# Side-chain substitutions in a minibinder against a cyclase

The starting design was a helical minibinder of 81 residues that met its target, a cyclase, mainly through helices 1 and 3. All structures and changes in binding described here were computed, and none was checked by measurement.

Target sequence: MTNPLTADDATLIDLSIGLEDGPPSEPTPPSIDAFDHAAGAERLAANLRELGHDIEASDFPEGMGLAWEDVEAIPHAGTHMDAPWHYGPEVDGEPAKTIDEVPLEWCRGNAVVLDFRSKSPGEEISVPDLEDALTDLNHDLSPGEIVLIQTGADELWGSPEYLTRFPGMSGEGTKFLVEQGVKVIGTDAYGFDKPFTSMGERYAESGDESELWPAHFAGRDVEYCQIEKMANLDRLPRKTDIPLVAFPISIEDGSGGWVRPVALLEAEADDTIHADAGEDDSCADTSADETTADARGEQP

Starting binder sequence: GKLTSDELYLIMVALMREVQRRWREARAAGAGGPSAEQIERDKAAVKAIIEALIPENMPAGSPAQEKFLAFLKSHVDFYLS

Here is the predicted structure of the unmutated complex.
Amino acid sequence: MTNPLTADDATLIDLSIGLEDGPPSEPTPPSIDAFDHAAGAERLAANLRELGHDIEASDFPEGMGLAWEDVEAIPHAGTHMDAPWHYGPEVDGEPAKTIDEVPLEWCRGNAVVLDFRSKSPGEEISVPDLEDALTDLNHDLSPGEIVLIQTGADELWGSPEYLTRFPGMSGEGTKFLVEQGVKVIGTDAYGFDKPFTSMGERYAESGDESELWPAHFAGRDVEYCQIEKMANLDRLPRKTDIPLVAFPISIEDGSGGWVRPVALLEAEADDTIHADAGEDDSCADTSADETTADARGEQP
Amino acid sequence: GKLTSDELYLIMVALMREVQRRWREARAAGAGGPSAEQIERDKAAVKAIIEALIPENMPAGSPAQEKFLAFLKSHVDFYLS
Repeated sequence: MTNPLTADDATLIDLSIGLEDGPPSEPTPPSIDAFDHAAGAERLAANLRELGHDIEASDFPEGMGLAWEDVEAIPHAGTHMDAPWHYGPEVDGEPAKTIDEVPLEWCRGNAVVLDFRSKSPGEEISVPDLEDALTDLNHDLSPGEIVLIQTGADELWGSPEYLTRFPGMSGEGTKFLVEQGVKVIGTDAYGFDKPFTSMGERYAESGDESELWPAHFAGRDVEYCQIEKMANLDRLPRKTDIPLVAFPISIEDGSGGWVRPVALLEAEADDTIHADAGEDDSCADTSADETTADARGEQP
Repeated sequence: GKLTSDELYLIMVALMREVQRRWREARAAGAGGPSAEQIERDKAAVKAIIEALIPENMPAGSPAQEKFLAFLKSHVDFYLS
């Protein structure tokens, strides 16, 4: 397959939640005010009357014009990418990139899914946790890979509990990934750091300001983007070598932008090389080539 | 009984969402956005409710409770501006 973007047999998996009107899972919910085709005919007719034409909405075919919407939402609503500017004005003493300055090369690559669904709400994902997850996958990170943190919290989307029931990345874990050459790290949770309440409790008990958004504020020392509020990571057929595109909307001087991450999976046809079942020996094993898919049972 | 920290936070979120909804409705009715005075009154109302509710895992009047309430109030300031 020479062009996976145009192949008829490619599988696309949408890893987004998207923008919704007033979801309970958003503290600052989007507002979407939709206008149907009848309203569209009224608008078009009024505009044409202002130009001197003698026309009514009923003059349009079937009385229908163009539908449209008024959308009010922050760039951090729904599935979105956070630019370095979100974390602070500088990264290691250099001006932080805004969302319209984030290199497009960062926003596509092979993805790796690190599964932390066994973590309890409010726990942190440490460097040892990340090392163990990579060892379990027999995977060494390469520069430009996109890491996806699977918490399972997207199952709570549509309820207020989405805001409080997920584990979060530690600051050191975040730096660990970025130091491997990772520029984009996604999560299916509300937030990249632990829940606001867990963070607040730890801060209230310790007085230690390092408890406040340690993963976000790591972005003042290392340069990276987050993708928050992803979904459907459990629909991916494998944990490594997942071609992903995740280009954010370009907002002038913005701190973040809406994005629709899509996994671009090749059609069935390639063999899969498997390690022996029940063995986890990274010293002797050659990593399987994860680009292949079994034709049997695959349906997009 | 007393509310957990998660329950208190979710009540705060519900209050902030209601304030934001009312501001949006007023704008749609042609009143424009909220005045600076309205913003401060609405923030104060949310903070007063939160302050009246004591998290179950913190003794009343303790330094930890005071820091947690200040932390919550700063969240109100951030989202209702």

On binder helix 1, Y9, L10 and V13 covered a largely nonpolar target surface that included P27, P160, L163 and F196. Polar contacts flanked them: S5 and D6 hydrogen-bonded to target E201 and T197, R17 bonded to the backbone of the loop around target P23, and R27 formed a salt bridge with target E72. Helix 3 laid K67, F68, F71, L72 and H75 along the target helix bearing F196 and A204.

Each mutant was compared with its parent, the best design up to that point.

## D6->S/V13->N

Predicted affinity fell with D6->S/V13->N in helix 1. Serine stayed against target T164 but lost the hydrogen bond to T197, while polar asparagine only grazed target P27 and L163, where valine had packed. Either loss could have been responsible, and the starting design remained the parent.

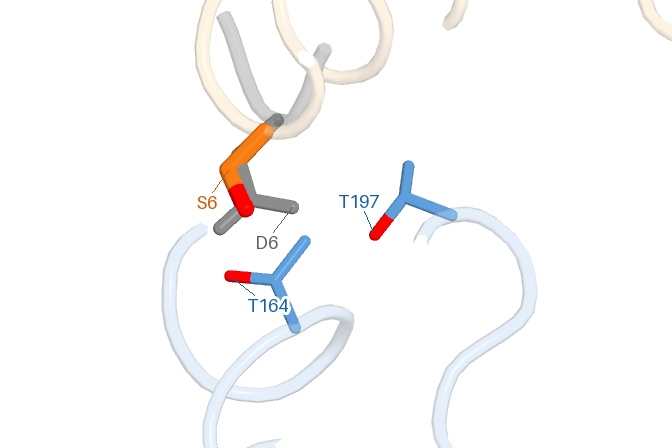
Binder D6->S beside target T164 and T197, with the old side chain in gray, the new one in orange and target residues in blue. Dashes in these pictures mark polar contacts in a single prediction; the text goes by what most predictions agree on, which may be fewer bonds.

## K67->R/F71->Y

The helix 3 pair K67->R/F71->Y increased predicted affinity. Lysine had packed only against target A204, whereas arginine extended across Y203, A204 and G207 and hydrogen-bonded to the A204 backbone. Tyrosine kept most of the phenylalanine's packing, against target F196, G200, L212 and W213, and added a hydrogen bond to the F196 backbone. Both thus combined packing with a polar anchor, although their contributions were not separated. This mutant became the parent.

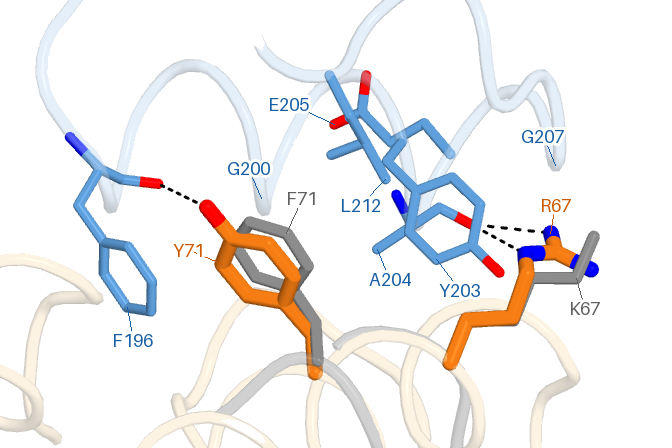
Binder K67->R/F71->Y with target F196, G200, Y203, A204, G207 and L212.

## R67->G

Predicted affinity fell sharply with R67->G. Without a side chain, the position lost its hydrogen bond and its reach to target Y203 and G207, and scarcely met A204. Glycine also tends to destabilize helices, which may have added to the cost. R67 was retained.

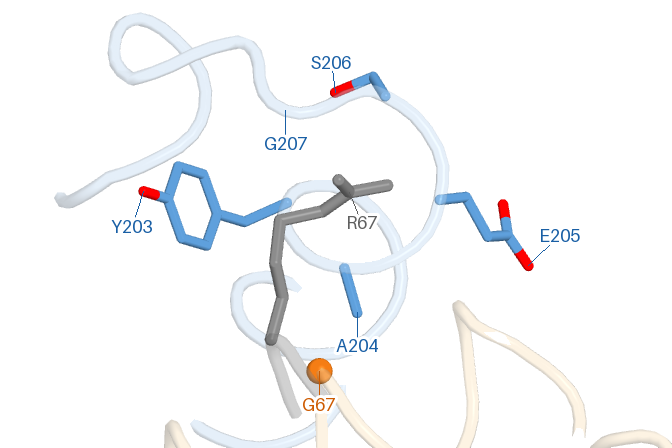
Binder R67->G beside target Y203, A204 and G207.

## F68->H/H75->K

The predicted effect of F68->H/H75->K was negative, and the pair was dropped. In helix 3, F68 had covered target G200, E201 and A204, but histidine reached only A204. Lysine at 75 still lay against target F196. Reduced cover by the smaller, more polar ring at 68 was a plausible cause, though a cost at 75 could not be excluded.

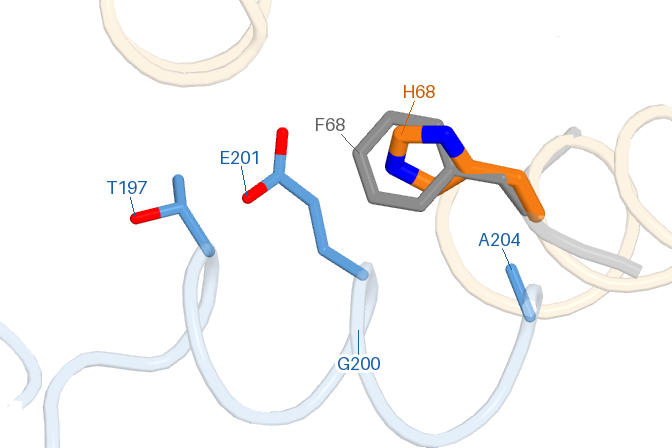
Binder F68->H with target G200, E201 and A204.

## R17->Q/N57->V

With R17->Q/N57->V, predicted affinity rose. Arginine had hydrogen-bonded to the backbone of target G22, P23 and E26; the shorter, neutral glutamine bonded to that of P24 and E26 and stayed against P29. In helix 2, N57 only brushed target E201 in the parent, and valine made no lasting contact. The contacts did not reveal which substitution helped, and both were carried forward.

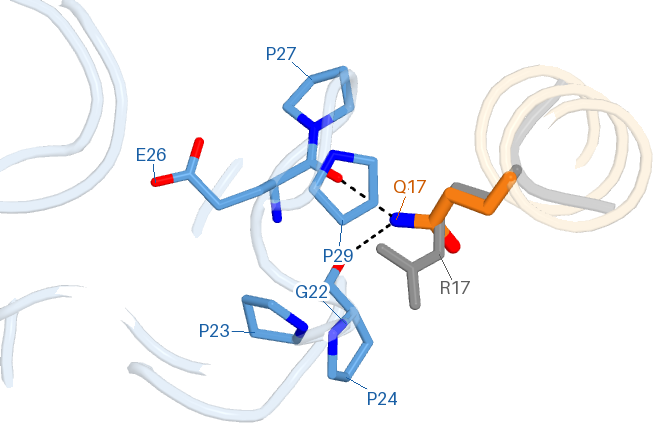
Binder R17->Q at target loop residues G22, P23, P24, E26 and P29.

## Y79->V

Y79->V, near the end of helix 3, increased predicted affinity and was kept. Tyrosine had packed against target P27 and hydrogen-bonded to target Y190, whereas valine merely skimmed target P27 and T28. Lost contacts did not explain a gain; perhaps the bulky ring had fitted awkwardly beside the loop.

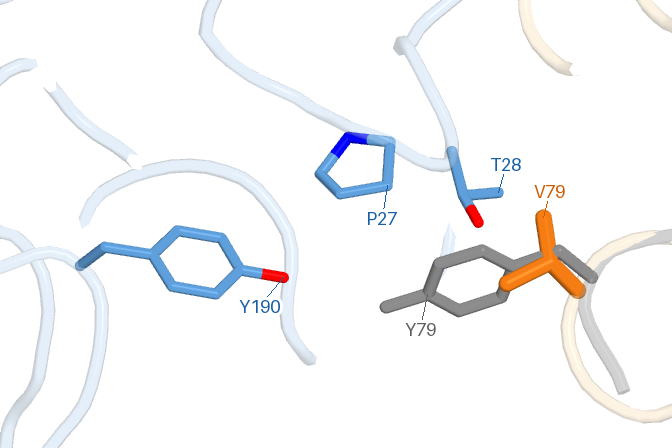
Binder Y79->V near target P27, T28 and Y190.

## R27->V/Y71->Q

Predicted affinity decreased with R27->V/Y71->Q, so the parent stood. Valine in helix 1 abolished the salt bridge to target E72. Glutamine in helix 3 touched target Y203 and L212, but gave up the ring's packing against F196, G200 and W213 and the hydrogen bonds that tyrosine made in this parent to the F196 and G200 backbone. Separate sites were disturbed together, so the cost could not be assigned to either.

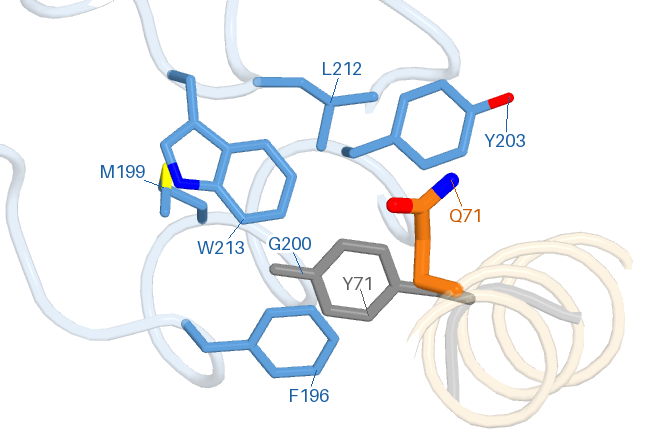
Binder Y71->Q among target F196, G200, Y203, L212 and W213.

## Y9->M

Y9->M in helix 1 had a negative predicted effect and was not kept. Methionine still met target F196 and T197 and exchanged T164 for L163, while binder Y71 lost its hydrogen bond to target G200. A rigid aromatic ring may have supported this part of the interface better than a flexible chain.

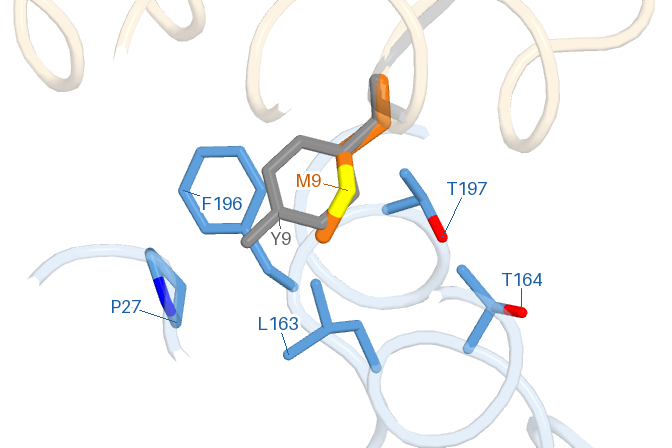
Binder Y9->M with target L163, T164, F196 and T197.

## V13->W

A large decrease in predicted affinity followed V13->W. Tryptophan kept valine's contacts with target P27 and L163, reached E26 and hydrogen-bonded to the P24 backbone. Its neighbors fared worse: binder L10 lost target L163 and T164, and binder Q17 lost target P29. The indole was probably too large for the space and displaced helix 1. Valine stayed.

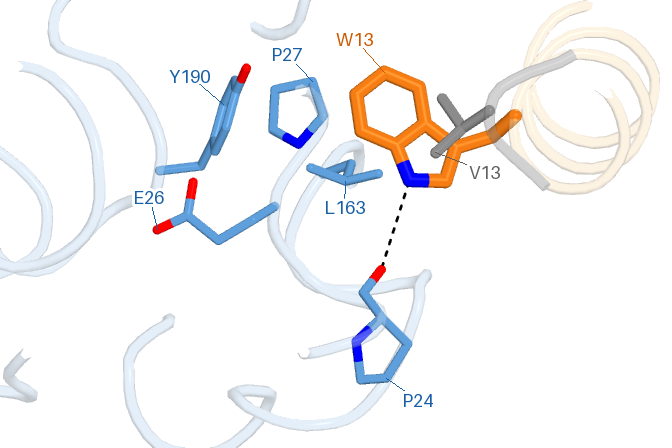
Binder V13->W beside target P24, E26, P27 and L163.

## D6->A

Predicted affinity fell with D6->A, and aspartate was retained. Like serine earlier, alanine remained against target T164 without bonding to T197. Because this substitution was made alone, it gave firmer grounds to infer that the carboxylate's hydrogen bond mattered.

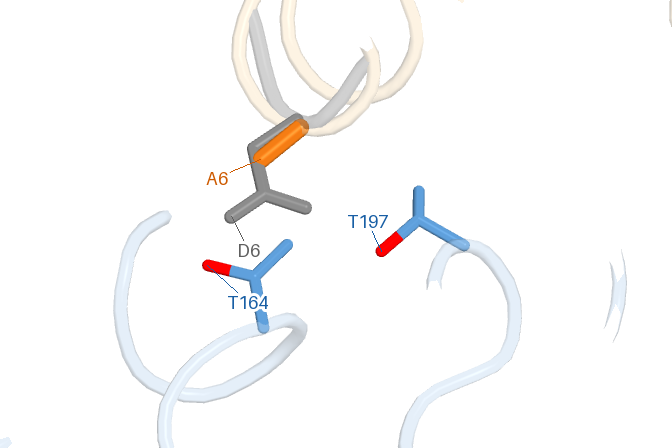
Binder D6->A next to target T164 and T197.

## R67->Y

For R67->Y the predicted effect was negative, leaving arginine in place. Tyrosine covered the same target residues, Y203, A204 and G207, but made no hydrogen bond to the A204 backbone. Set beside the larger loss with glycine, this suggested that packing and hydrogen bonding each supplied part of arginine's value.

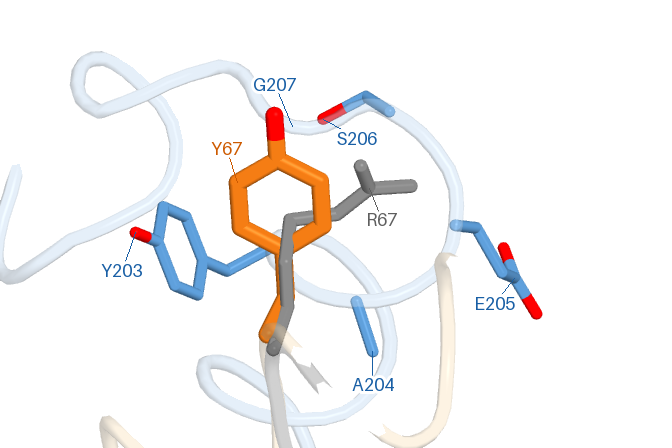
Binder R67->Y with target Y203, A204 and G207.

## Q17->R/H75->A

Q17->R/H75->A left predicted affinity about the same and was not adopted. Arginine again bonded to the backbone of target G22, P23 and E26 and lay against P24, P27 and P29. Alanine, though small, still reached target F196. The loop apparently accommodated either hydrogen-bond donor at 17, although opposing effects of the two substitutions could have cancelled.

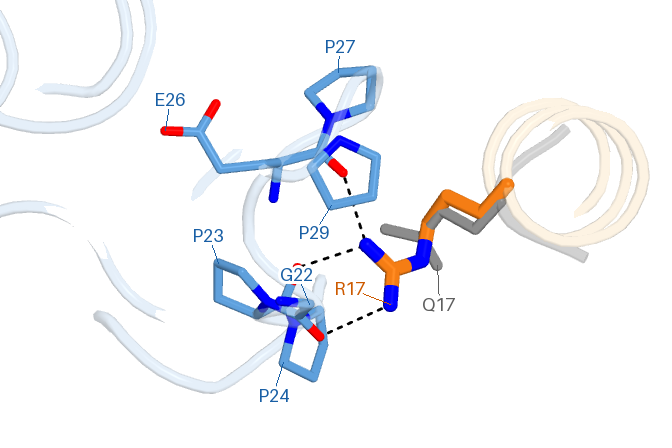
Binder Q17->R beside target G22, P23, P24, E26, P27 and P29.

## Q17->L/F68->V

Predicted affinity fell steeply with Q17->L/F68->V, and the parent was kept. Leucine stayed against target P29, but its side chain could not hydrogen-bond to the loop. Valine held target A204 and lost G200, to which binder Y71 also ceased to bond. New salt bridges from binder R24 to target D21 and D33 evidently did not make up for weakened contacts on both helices.

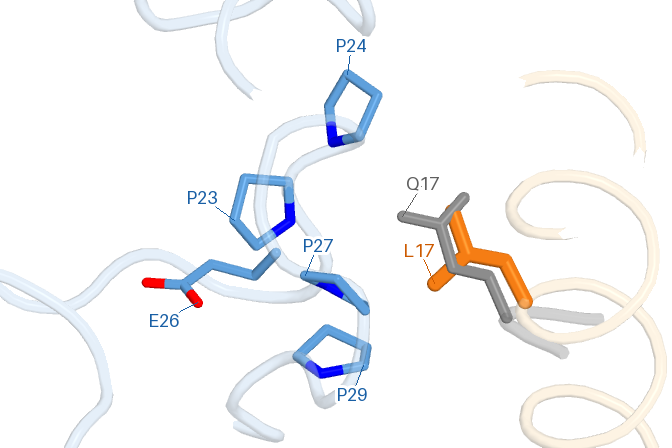
Binder Q17->L near target P24, E26 and P29.

## S5->M/Y71->Q

S5->M/Y71->Q decreased predicted affinity and was set aside. Methionine touched target E201 without serine's hydrogen bond, and glutamine again forfeited tyrosine's backbone bonds and much of its packing. That both mutants containing Q71 did poorly pointed to a need for the ring, though neither isolated it.

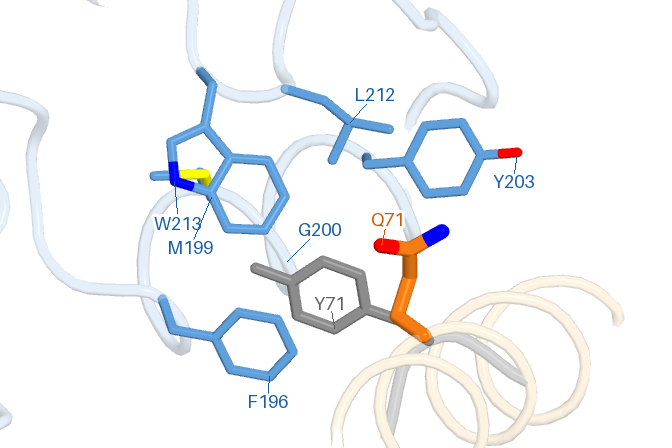
Binder Y71->Q with target F196, G200, Y203, L212 and W213.

## L10->Y

The predicted effect of L10->Y was roughly neutral, and leucine remained. Tyrosine kept contact with target P160 and T164, traded L163 for E161 and added a hydrogen bond to T164. This helix 1 position seemed to have room for a ring, with gains and losses in balance.

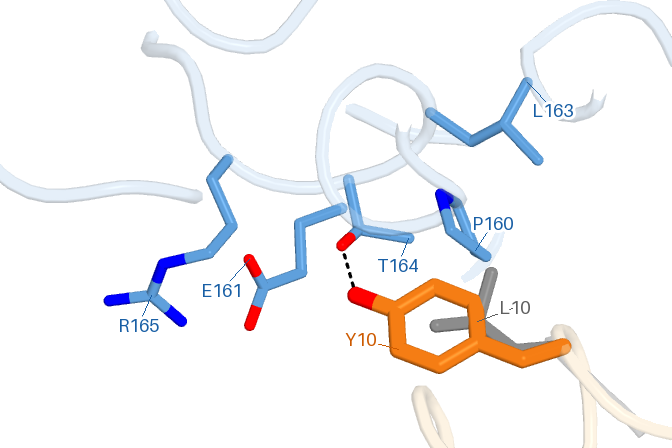
Binder L10->Y among target P160, E161, L163 and T164.

## M12->Q

Predicted affinity was essentially unchanged by M12->Q, which was not carried forward. Methionine had made only glancing contact with target F196, and glutamine made none that persisted. The position probably lay too far to the side of helix 1 to contribute much.

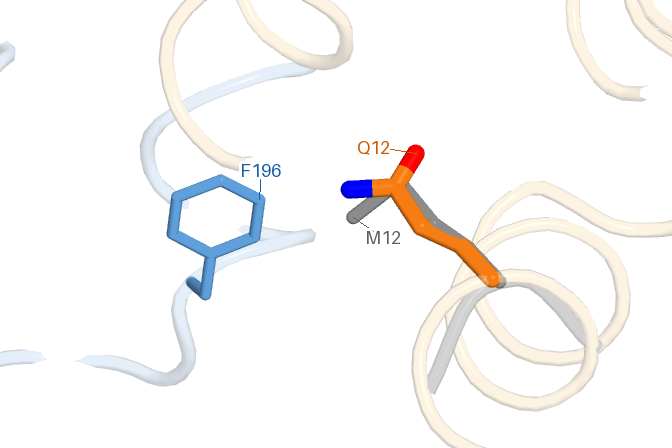
Binder M12->Q near target F196.

## H75->F/V79->S

With H75->F/V79->S, predicted affinity held about level, and the parent stood. Phenylalanine kept target F196 and also reached P27, while serine only brushed target T28. Binder Q20 lost its hydrogen bond to the backbone of target P27, which may have offset the added packing.

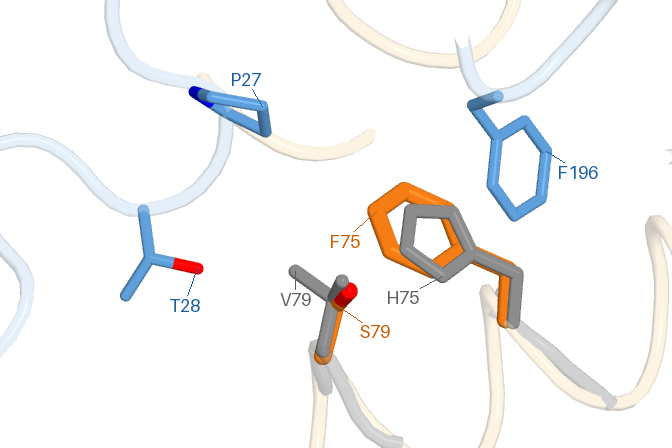
Binder H75->F/V79->S beside target P27, T28 and F196.

## The final design: R17->Q/N57->V/K67->R/F71->Y/Y79->V

The best design of the series carried these five substitutions. Its predicted affinity was far above that of the start, and its interface was modelled with confidence.

Final binder sequence: GKLTSDELYLIMVALMQEVQRRWREARAAGAGGPSAEQIERDKAAVKAIIEALIPEVMPAGSPAQERFLAYLKSHVDFVLS

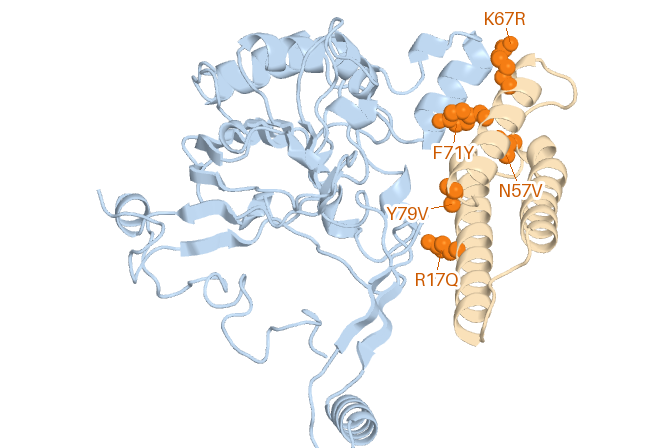
The whole final complex, with the target in pale blue, the binder in pale orange and side chains that differ from the start as orange spheres.

## What the target wants from a binder

On binder helix 3, the predictions favored side chains that packed along the target helix while hydrogen-bonding to its backbone: arginine at 67 and tyrosine at 71. Phenylalanine at 68 appeared to complete this surface, although 68 and 71 were only varied alongside other positions. At 79, compact valine was preferred to tyrosine.

On helix 1, they favored aspartate at 6 to bond with target T197, an aromatic ring at 9, a small nonpolar residue at 13 against target P27 and L163, and a donor such as glutamine or arginine at 17 for the target's loop backbone. Binder S5 and R27 may also be worth keeping, while positions 10, 12 and 75 tolerated some variation.

The changes predicted to be most costly were bulk at 13, glycine at 67, and the joint loss of the donor at 17 and the ring at 68. Overall, the predictions favored side chains sized to their sites, with the polar anchors preserved, over those that simply touched more of the target.